Designing a minibinder against LolA

The surface covered by this binder is a stretch of beta sheet and its bordering loops on LolA, the outer membrane lipoprotein carrier protein, here from Bacteroidota. The binder was a helical protein of 93 residues. All structures and effects described here were computed, and none was confirmed by experiment.

Target sequence: MLLIKKFGFFLSFILGLTTIAVSQHAGFSPLTDSVSFKNNLAKTAKETKTIQSDFVQEKNLNVLAEKIITKGTFMFKKDNMLRWQYTDPFQYLIIMNKNKVFIKDDSRENKYDMQSNKMFQEINNMIINSVQGNVLNSKDYHIKYYQNEKYYLVDLTPLNKNMKGFLKTISLYFDKKDFTVSKLTMTEPSGDYTNIAFINKKVNAEISDEKFHIK

Starting binder sequence: MSTKEKIDKLQKDLAKFLKLASKEEATDEDIEEVKEILEDVYDLGDLSGGESDGEKLEAIYEEYKENGKFSKISIKALDMFIQFSILRLALEQ

Modelled complex:
């Protein structure tokens, strides 16, 4: 398997690869004072030890008239622990802990050690940093800032040649009240896009390490 | 068949499925193509397979054959089956 195809698959599967410019600009204006926002975001990212929420994932594919909607729960615990549990229509569990991946469905469990896979690590770190809101210091993206009455919107355009083939933009929506990510959009060069909305979000609630354990 | 070949075939099957899901009414040829896609998903993606997955895939096929189109639930289910099958194969390399 060529690494390029693995990268495209991982992005498409985990986050879905999509395109939408309309949602990034509708009702938003350029942010004139990004310094204050960046400082608050960095402080919040540093103070965030856990995130727990429900999520709704919406895949919009140019070929389909209707969007593909899936739902589940999401957990993050600081130092790179992620738990994605899809519950509709079927149960799928993905746990990422350090460099290990665990996948479970109704029938099977699989464990993978991705320590030597630098591209997987880069993608995994991008997801963690996007969810945590700690992506603004990256030199791998061209960054634009916007706001409306409810959100700060951060548009990330990859500068890395390998990423440009699979990802046109990442748009992060930060709630103005608490500087945590409420929604993200991943847009593909094709125009296909995936929205993930985090709902019922709890920040810094106690989450047992057992939720992320991979034997 | 190599893991790369399995992934390539499932990716092509995903593209075919999405195109078929966009149609308003299935032809007999479409029904046969869906059957082949579901057999591929069961056989090539069966690294995760079990009796439950086989039953779910057969239910999707019978629904499609009877109604001439996929339901919204069947579209998201089959998208999920194919994507997770590809993910497992990719992680095993």
């Amino acid at each position: 398997m060529l690494l390029i195809k693995k990268f495209g698959f991982f992005l498409s599967f985990i986050l879905g690869l999509t395109t939408i410019a309309v949602s990034q600009h509708a009702g938003f204006s350029p942010l004139t004072d990004s310094v204050s926002f960046k400082n608050n975001l960095a402080k919040t990212a540093k103070e965030t030890k856990t995130i727990q929420s429900d999520f709704v994932q919406e895949k919009n594919l140019n070929v389909l008239a209707e969007k593909i909607i899936t739902k589940g729960t999401f957990m993050f615990k600081k130092d790179n622990m992620l738990r994605w549990q899809y519950t509709d229509p079927f149960q799928y569990l993905i746990i990422m802990n350090k460099n290990k991946v665990f996948i479970k469905d109704d029938s099977r469990e699989n464990k993978y050690d991705m320590q030597s896979n630098k591209m997987f690590q880069e993608i995994n770190n991008m997801i963690i940093n996007s969810v945590q809101g700690n992506v603004l210091n990256s030199k791998d993206y061209h960054i634009k800032y916007y706001q409306n009455e409810k959100y700060y919107l951060v548009d990330l355009t990859p500068l890395n040649k390998n990423m440009k083939g699979f990802l046109k933009t990442i748009s992060l929506y930060f709630d103005k009240k608490d500087f945590t990510v409420s929604k993200l959009t991943m847009t593909e060069p094709s125009g296909d896009y995936t929205n993930i909305a985090f709902i019922n979000k709890k920040v810094n609630a106690e989450i047992s390490d057992e939720k992320f354990h991979i034997k | 068949m190599s893991t790369k070949e399995k992934i390539d075939k499932l990716q092509k099957d995903l593209a075919k499925f999405l195109k078929l899901a966009s149609k308003e009414e299935a032809t007999d040829e479409d029904i046969e193509e869906v059957k082949e896609i579901l057999e591929d998903v069961y056989d090539l993606g069966d690294l995760s397979g079990g009796e439950s997955d086989g039953e779910k895939l057969e239910a999707i096929y019978e629904e499609y054959k009877e109604n001439g189109k996929f339901s919204k639930i069947s579209i998201k289910a089959l998208d999920m089956f194919i994507q997770f099958s590809i993910l497992r194969l990719a992680l095993e390399q």

Each mutant was made from the best design so far and compared with it. Mutated residues always belong to the binder.

The first mutant was Met80Ser, in the binder's fourth helix, where methionine lay against target Tyr86, Pro89, Phe90 and Tyr92. The result was a large predicted loss, and the mutation was dropped. The binder could no longer be placed reliably, probably because a small polar side chain cannot fill the space among these rings.

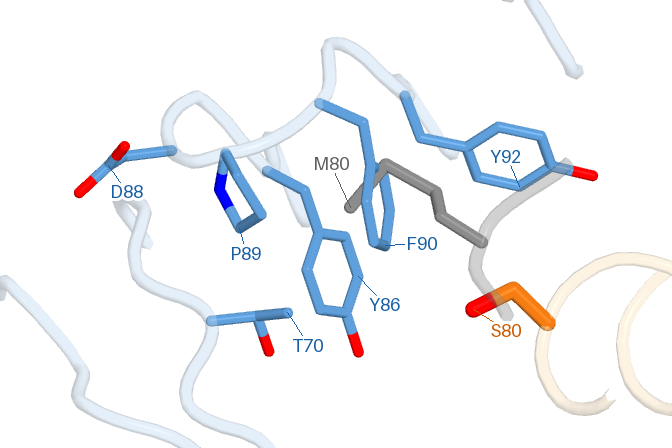
Met80Ser near target Tyr86, Pro89, Phe90 and Tyr92, with the old side chain in gray, the new one in orange and target residues in blue. In every panel, a dashed line is a polar contact in that particular model; some don't hold up in repeat predictions, and the text doesn't count them.

Leu87Arg, further along that helix, replaced a leucine touching target Phe10 and Ile103. It was predicted to destabilize the complex severely and was discarded. No dependable binding arrangement emerged, which suggests that this nonpolar patch could not accommodate a long, charged side chain.

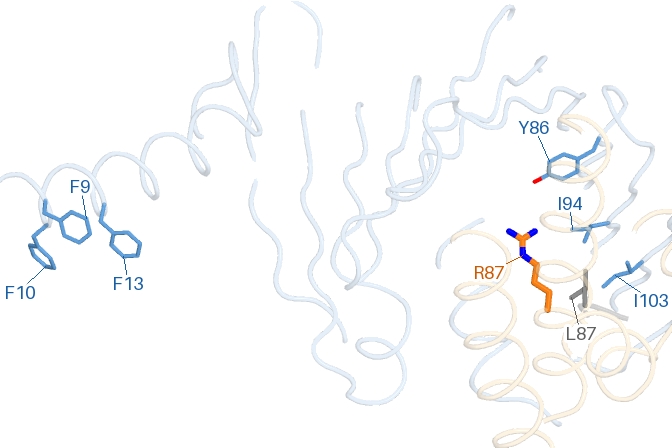
Leu87Arg with target Phe10, Ile103 and their neighbors.

Ser22Glu and Phe84Ile came together. Ser22, in the first helix, grazed target Val63 and Leu64, while Phe84 sat among target Phe13, Tyr86, Tyr92 and Ile94. The prediction hardly moved, and neither was kept. Glu22 pressed against Val63 and Leu64 and hydrogen bonded to the backbone of target Ala65, whereas Ile84 retained only Tyr92. A gain may have offset a loss, but the two were not separated.

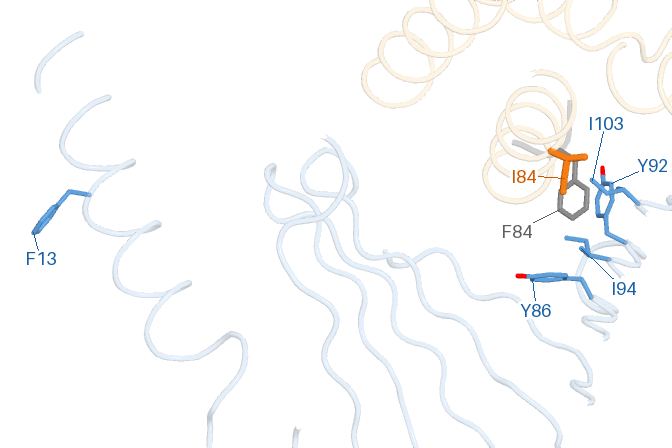
Phe84Ile with target Phe13, Tyr86, Tyr92 and Ile94.

Phe81Ile changed a fourth-helix ring that rested on target Phe90. This was expected to help, and the mutant became the best design so far. Isoleucine only brushed Phe90 and Tyr92, but elsewhere binder Ser52 gained a hydrogen bond to target Asp106 and binder Leu91 reached target Phe120. Perhaps the smaller side chain let the binder settle more comfortably.

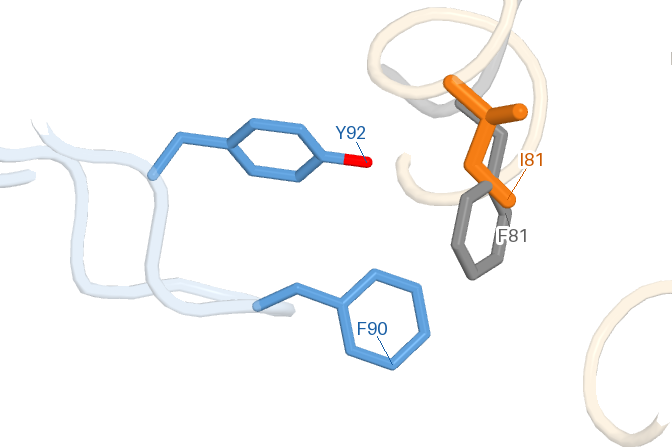
Phe81Ile beside target Phe90 and Tyr92.

Asp79Thr altered a fourth-helix residue that touched target Ile68 and formed a salt bridge with target Lys59. A large predicted loss followed, so aspartate stayed. Threonine still met Ile68, but the salt bridge vanished, as did the hydrogen bond from binder Ser52 to Asp106. Lys59 probably needed a negative partner here.

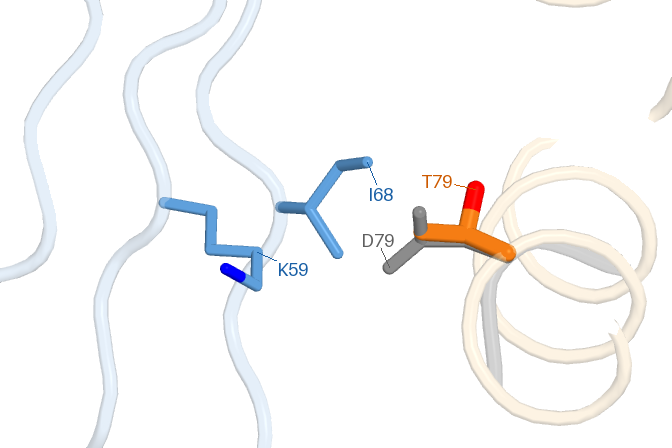
Asp79Thr with target Lys59 and Ile68.

The next mutant combined Leu14Tyr and Gly50Ser. Leu14, in the first helix, had no consistent contact, and Gly50, in the loop before the third helix, lay just within reach of target Ser107. The pair was predicted to stabilize the complex, and both were carried forward. Tyr14 hydrogen bonded to target Lys59, while Ser50 hydrogen bonded to Ser107 and leaned against target Arg108. Either new hydroxyl group, or both, could account for the gain.

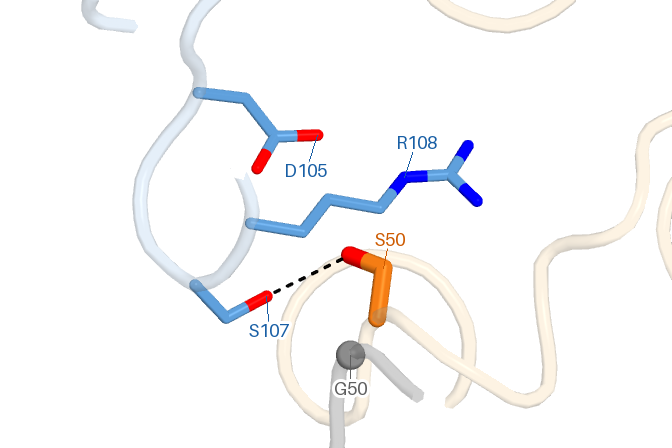
Gly50Ser with target Asp105, Ser107 and Arg108.

Gly49Lys and Ala77Val were also paired. The loop glycine skimmed target Ser107 and Arg108, and the fourth-helix alanine touched target Phe90. Together they gave a predicted gain and joined the best design so far. Lys49 remained marginal, while Val77 covered Pro89 as well as Phe90. Binder Arg88 gained a hydrogen bond to target Tyr92, although Ser50 lost its bond to Ser107. Extra nonpolar contact is a plausible cause, but valine was never tested alone.

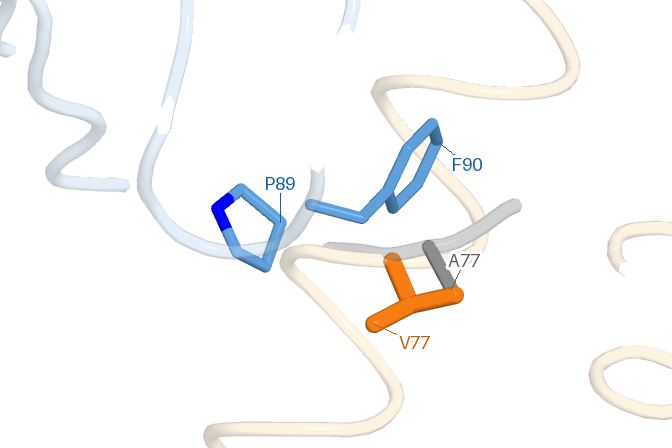
Ala77Val beside target Pro89 and Phe90.

Asp53Lys reversed the charge of a third-helix residue lying close to target Asp105. The mutation was expected to help and was kept. Lysine formed salt bridges with Asp105 and Asp106 and lay along Phe90. Binder Asp46 gained a salt bridge with target Arg108, while binder Arg88 gave up its own with Asp105. Relief of the repulsion between two aspartates probably contributed.

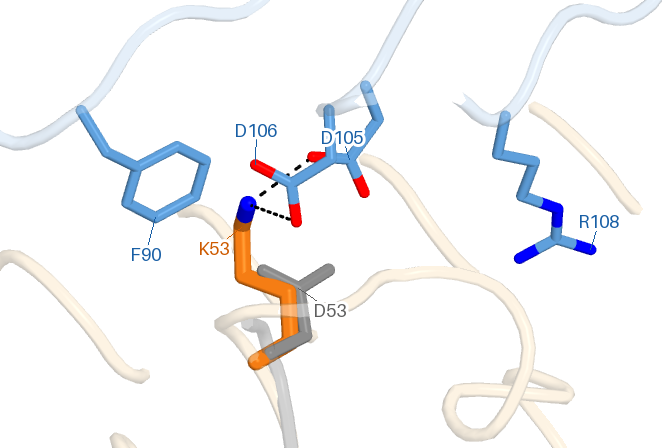
Asp53Lys with target Phe90, Asp105, Asp106 and Arg108.

Leu18Asn changed a first-helix leucine nestled against target Leu61, Val63 and Leu64. It was expected to hurt badly, and leucine was retained. Asparagine made only faint contact with that loop. Though similar in size to leucine, it carries a polar amide, which likely suited these greasy neighbors poorly.

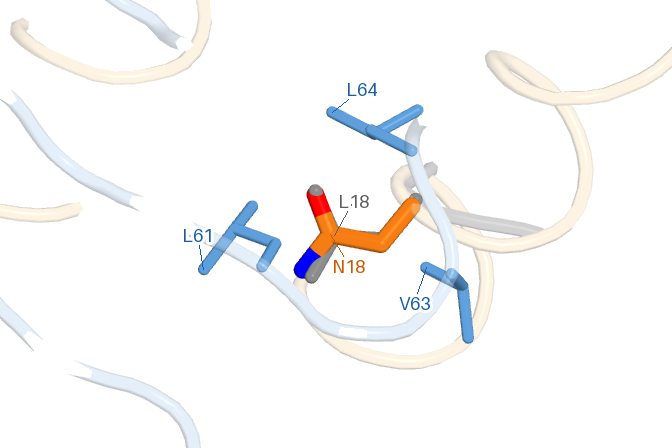
Leu18Asn with target Leu61, Val63 and Leu64.

Ile81Ser revisited position 81, where isoleucine by now rested against target Phe90. This gave a predicted loss and was set aside. Serine scarcely reached the ring, and the backbone hydrogen bonds from binder Gly45 and Asp46 to target Arg108 disappeared. With isoleucine ahead of both phenylalanine and serine, the position seemed to prefer a medium-sized nonpolar group.

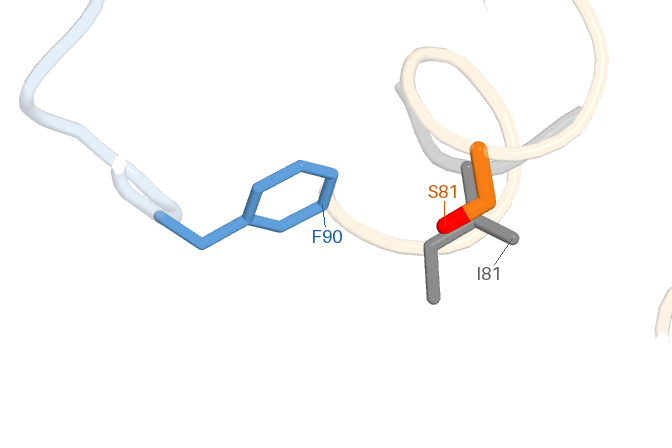
Ile81Ser beside target Phe90.

Ser52Ala removed a hydroxyl at the start of the third helix, where serine held target Asp106 through backbone and side-chain hydrogen bonds. The change was predicted to destabilize the complex, so serine remained. Alanine made no lasting contact, and binder Ser50 lost a hydrogen bond to target Asp105. The hydroxyl probably helped hold this segment against the acidic loop.

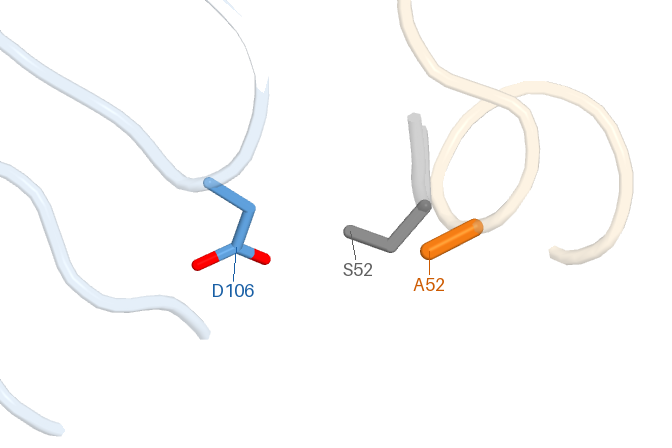
Ser52Ala beside target Asp106.

Glu51Ala shortened the adjacent loop residue, which hydrogen bonded to target Ser107 and, through the backbone, to Asp106, while bringing its negative charge near that aspartate. The predicted effect was negligible, and the mutation was not adopted. Alanine kept only a glancing contact with Asp106. Losing the hydrogen bonds may have been balanced by losing the repulsion.

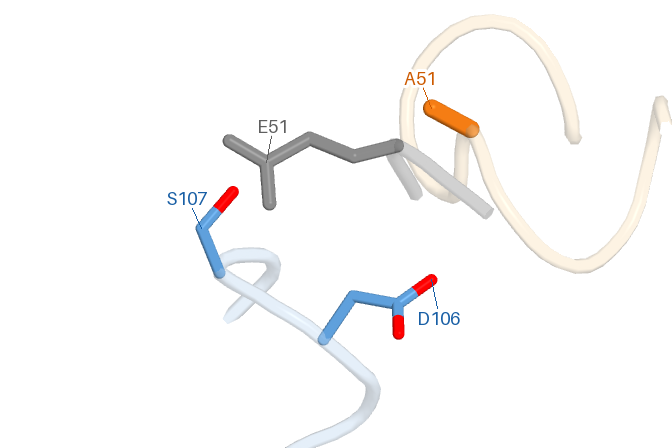
Glu51Ala with target Asp106 and Ser107.

Phe84Arg replaced the ring lying against target Tyr86, Tyr92 and Ile94. It brought a large predicted loss and was rejected. Arginine turned to Phe90, Tyr92 and Asp105, forming a salt bridge with the last, and the binder shifted, pulling its Leu18 away from target Leu61, Val63 and Leu64. Since isoleucine had been tolerated here alongside Ser22Glu, the likely problem was a charge in a hydrophobic site, more than the missing ring.

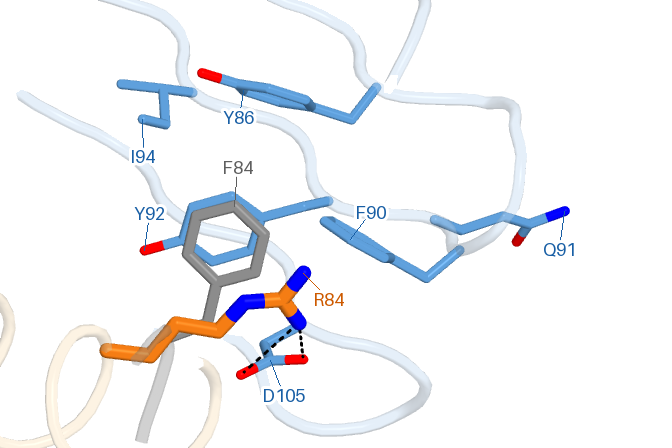
Phe84Arg with target Tyr86, Phe90, Tyr92, Ile94 and Asp105.

Leu91Trp enlarged a residue near the end of the fourth helix that touched target Val101, Tyr112 and Met114. The complex was predicted to be much less stable, and leucine stayed. Tryptophan kept those neighbors and added Ile103 and Phe120, while the salt bridge from binder Asp46 to target Arg108 broke. The added contacts do not explain the loss, though the bulky ring may have disturbed the fit.

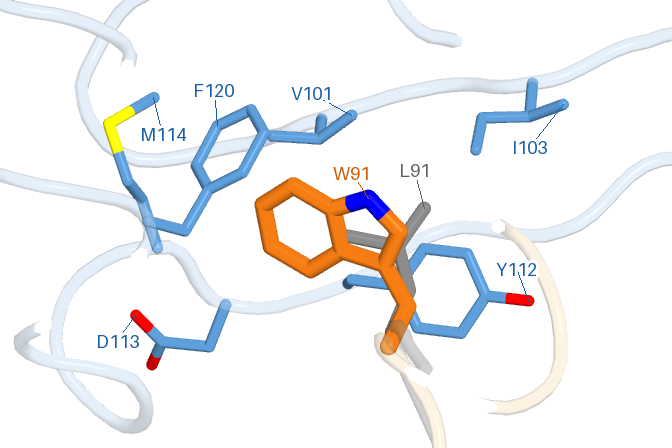
Leu91Trp with target Val101, Ile103, Tyr112, Met114 and Phe120.

Ala21Ile changed a first-helix residue at the fringe of target Leu64. It was expected to hurt and was not kept. Isoleucine made firmer contact with Leu64, but binder Leu18 lost both Leu61 and Leu64. The larger side chain seems to have gained its contact at a neighbor's expense.

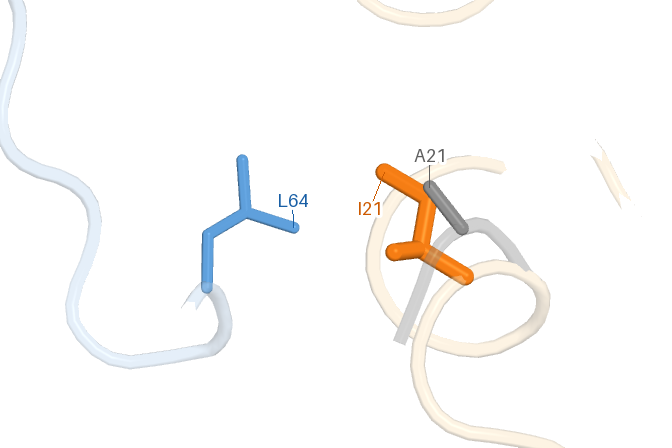
Ala21Ile beside target Leu64.

Ser50His and Glu51Arg altered the binder loop together. Ser50 had hydrogen bonded to target Asp105, and Glu51 to Asp106 and Ser107. The predicted loss was large, and both were discarded. His50 lay against target Arg108, Arg51 found no stable partner, and binder Ser52 lost its hold on Asp106. Because Glu51Ala had been neutral, the loss of glutamate alone is an unlikely cause. One or both of the bulkier residues probably displaced the loop.

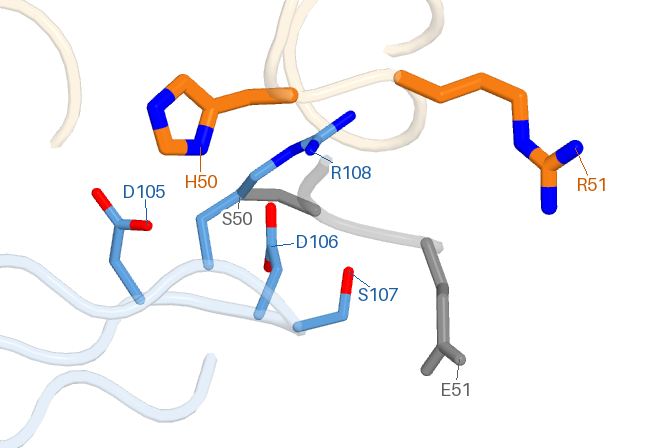
Ser50His and Glu51Arg with target Asp105, Asp106, Ser107 and Arg108.

Lys53Tyr replaced the lysine that touched target Phe90 and formed salt bridges with Asp105 and Asp106. The prediction was essentially unchanged, so lysine remained. Tyrosine lay against Phe90 and hydrogen bonded to Asp105, and binder Arg88 recovered its salt bridge with that aspartate. A positive charge at position 53 therefore seemed optional. Lysine and tyrosine both avoided the original repulsion, reached Phe90 and offered Asp105 a polar partner.

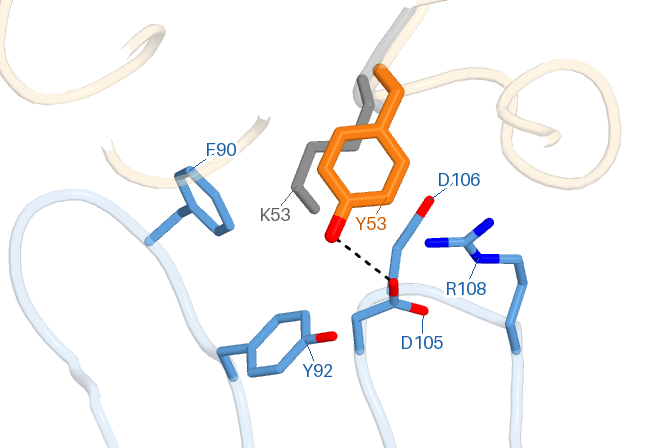
Lys53Tyr with target Phe90, Asp105 and Asp106.

Val77Ile and Arg88Val both fell in the fourth helix. Val77 covered target Pro89 and Phe90, while Arg88 hydrogen bonded to target Tyr92 and lay against the like-charged Arg108. The pair produced a predicted loss and was dropped. Ile77 kept the same neighbors, and Val88 touched target Ile103 in place of arginine's partners. The lost hydrogen bond may have mattered, but crowding at position 77 cannot be excluded.

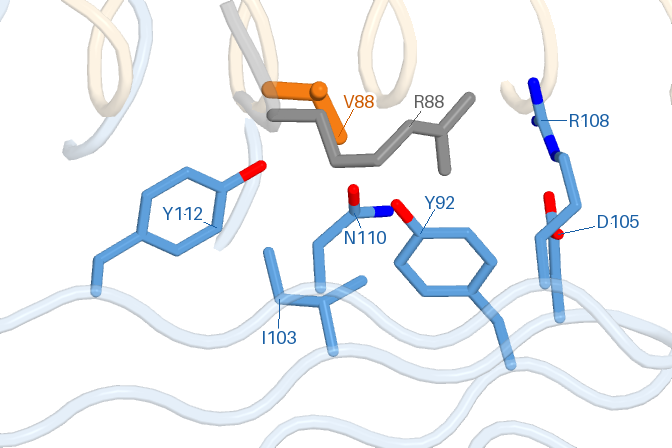
Arg88Val with target Tyr92, Ile103 and Arg108.

The best design overall was the one reached with Asp53Lys, which also carried Leu14Tyr, Gly49Lys, Gly50Ser, Ala77Val and Phe81Ile. It showed a large predicted gain over the start, and its interface was modelled with confidence.

Final binder sequence: MSTKEKIDKLQKDYAKFLKLASKEEATDEDIEEVKEILEDVYDLGDLSKSESKGEKLEAIYEEYKENGKFSKISIKVLDMIIQFSILRLALEQ

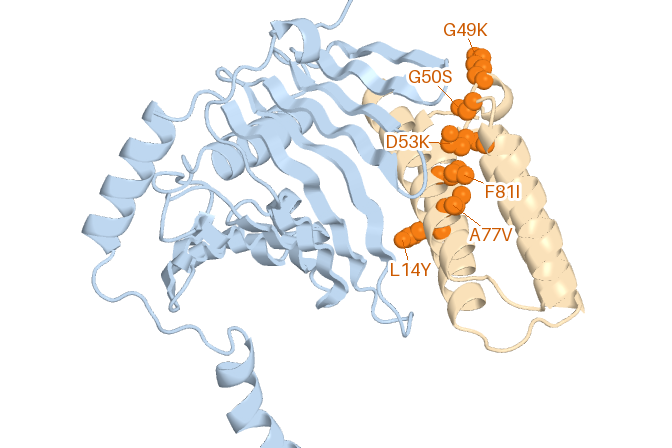
The whole final complex, with the target in pale blue, the binder in pale orange and the side chains that differ from the start as orange spheres.

For this target, the predictions favor a binder whose fourth helix presents nonpolar side chains of the right size: Met80 among the rings around target Tyr86 and Phe90, a medium-sized residue at 81, a hydrophobic one at 84, and leucines at 87 and 91. On the first helix, they favor Leu18 against the target's Leu61 to Leu64 loop, with a small neighbor at 21.

Around that core, they favor an acid at binder position 79 for target Lys59, serine at 52 for target Asp106, and lysine or tyrosine at 53 for target Asp105. Tyr14, Lys49, Ser50 and Val77 were supported only in pairs. The changes to avoid, on these predictions, are polar or charged groups in the hydrophobic sites, a negative charge at 53, and extra bulk at 21, at 91, or at 50 and 51 together.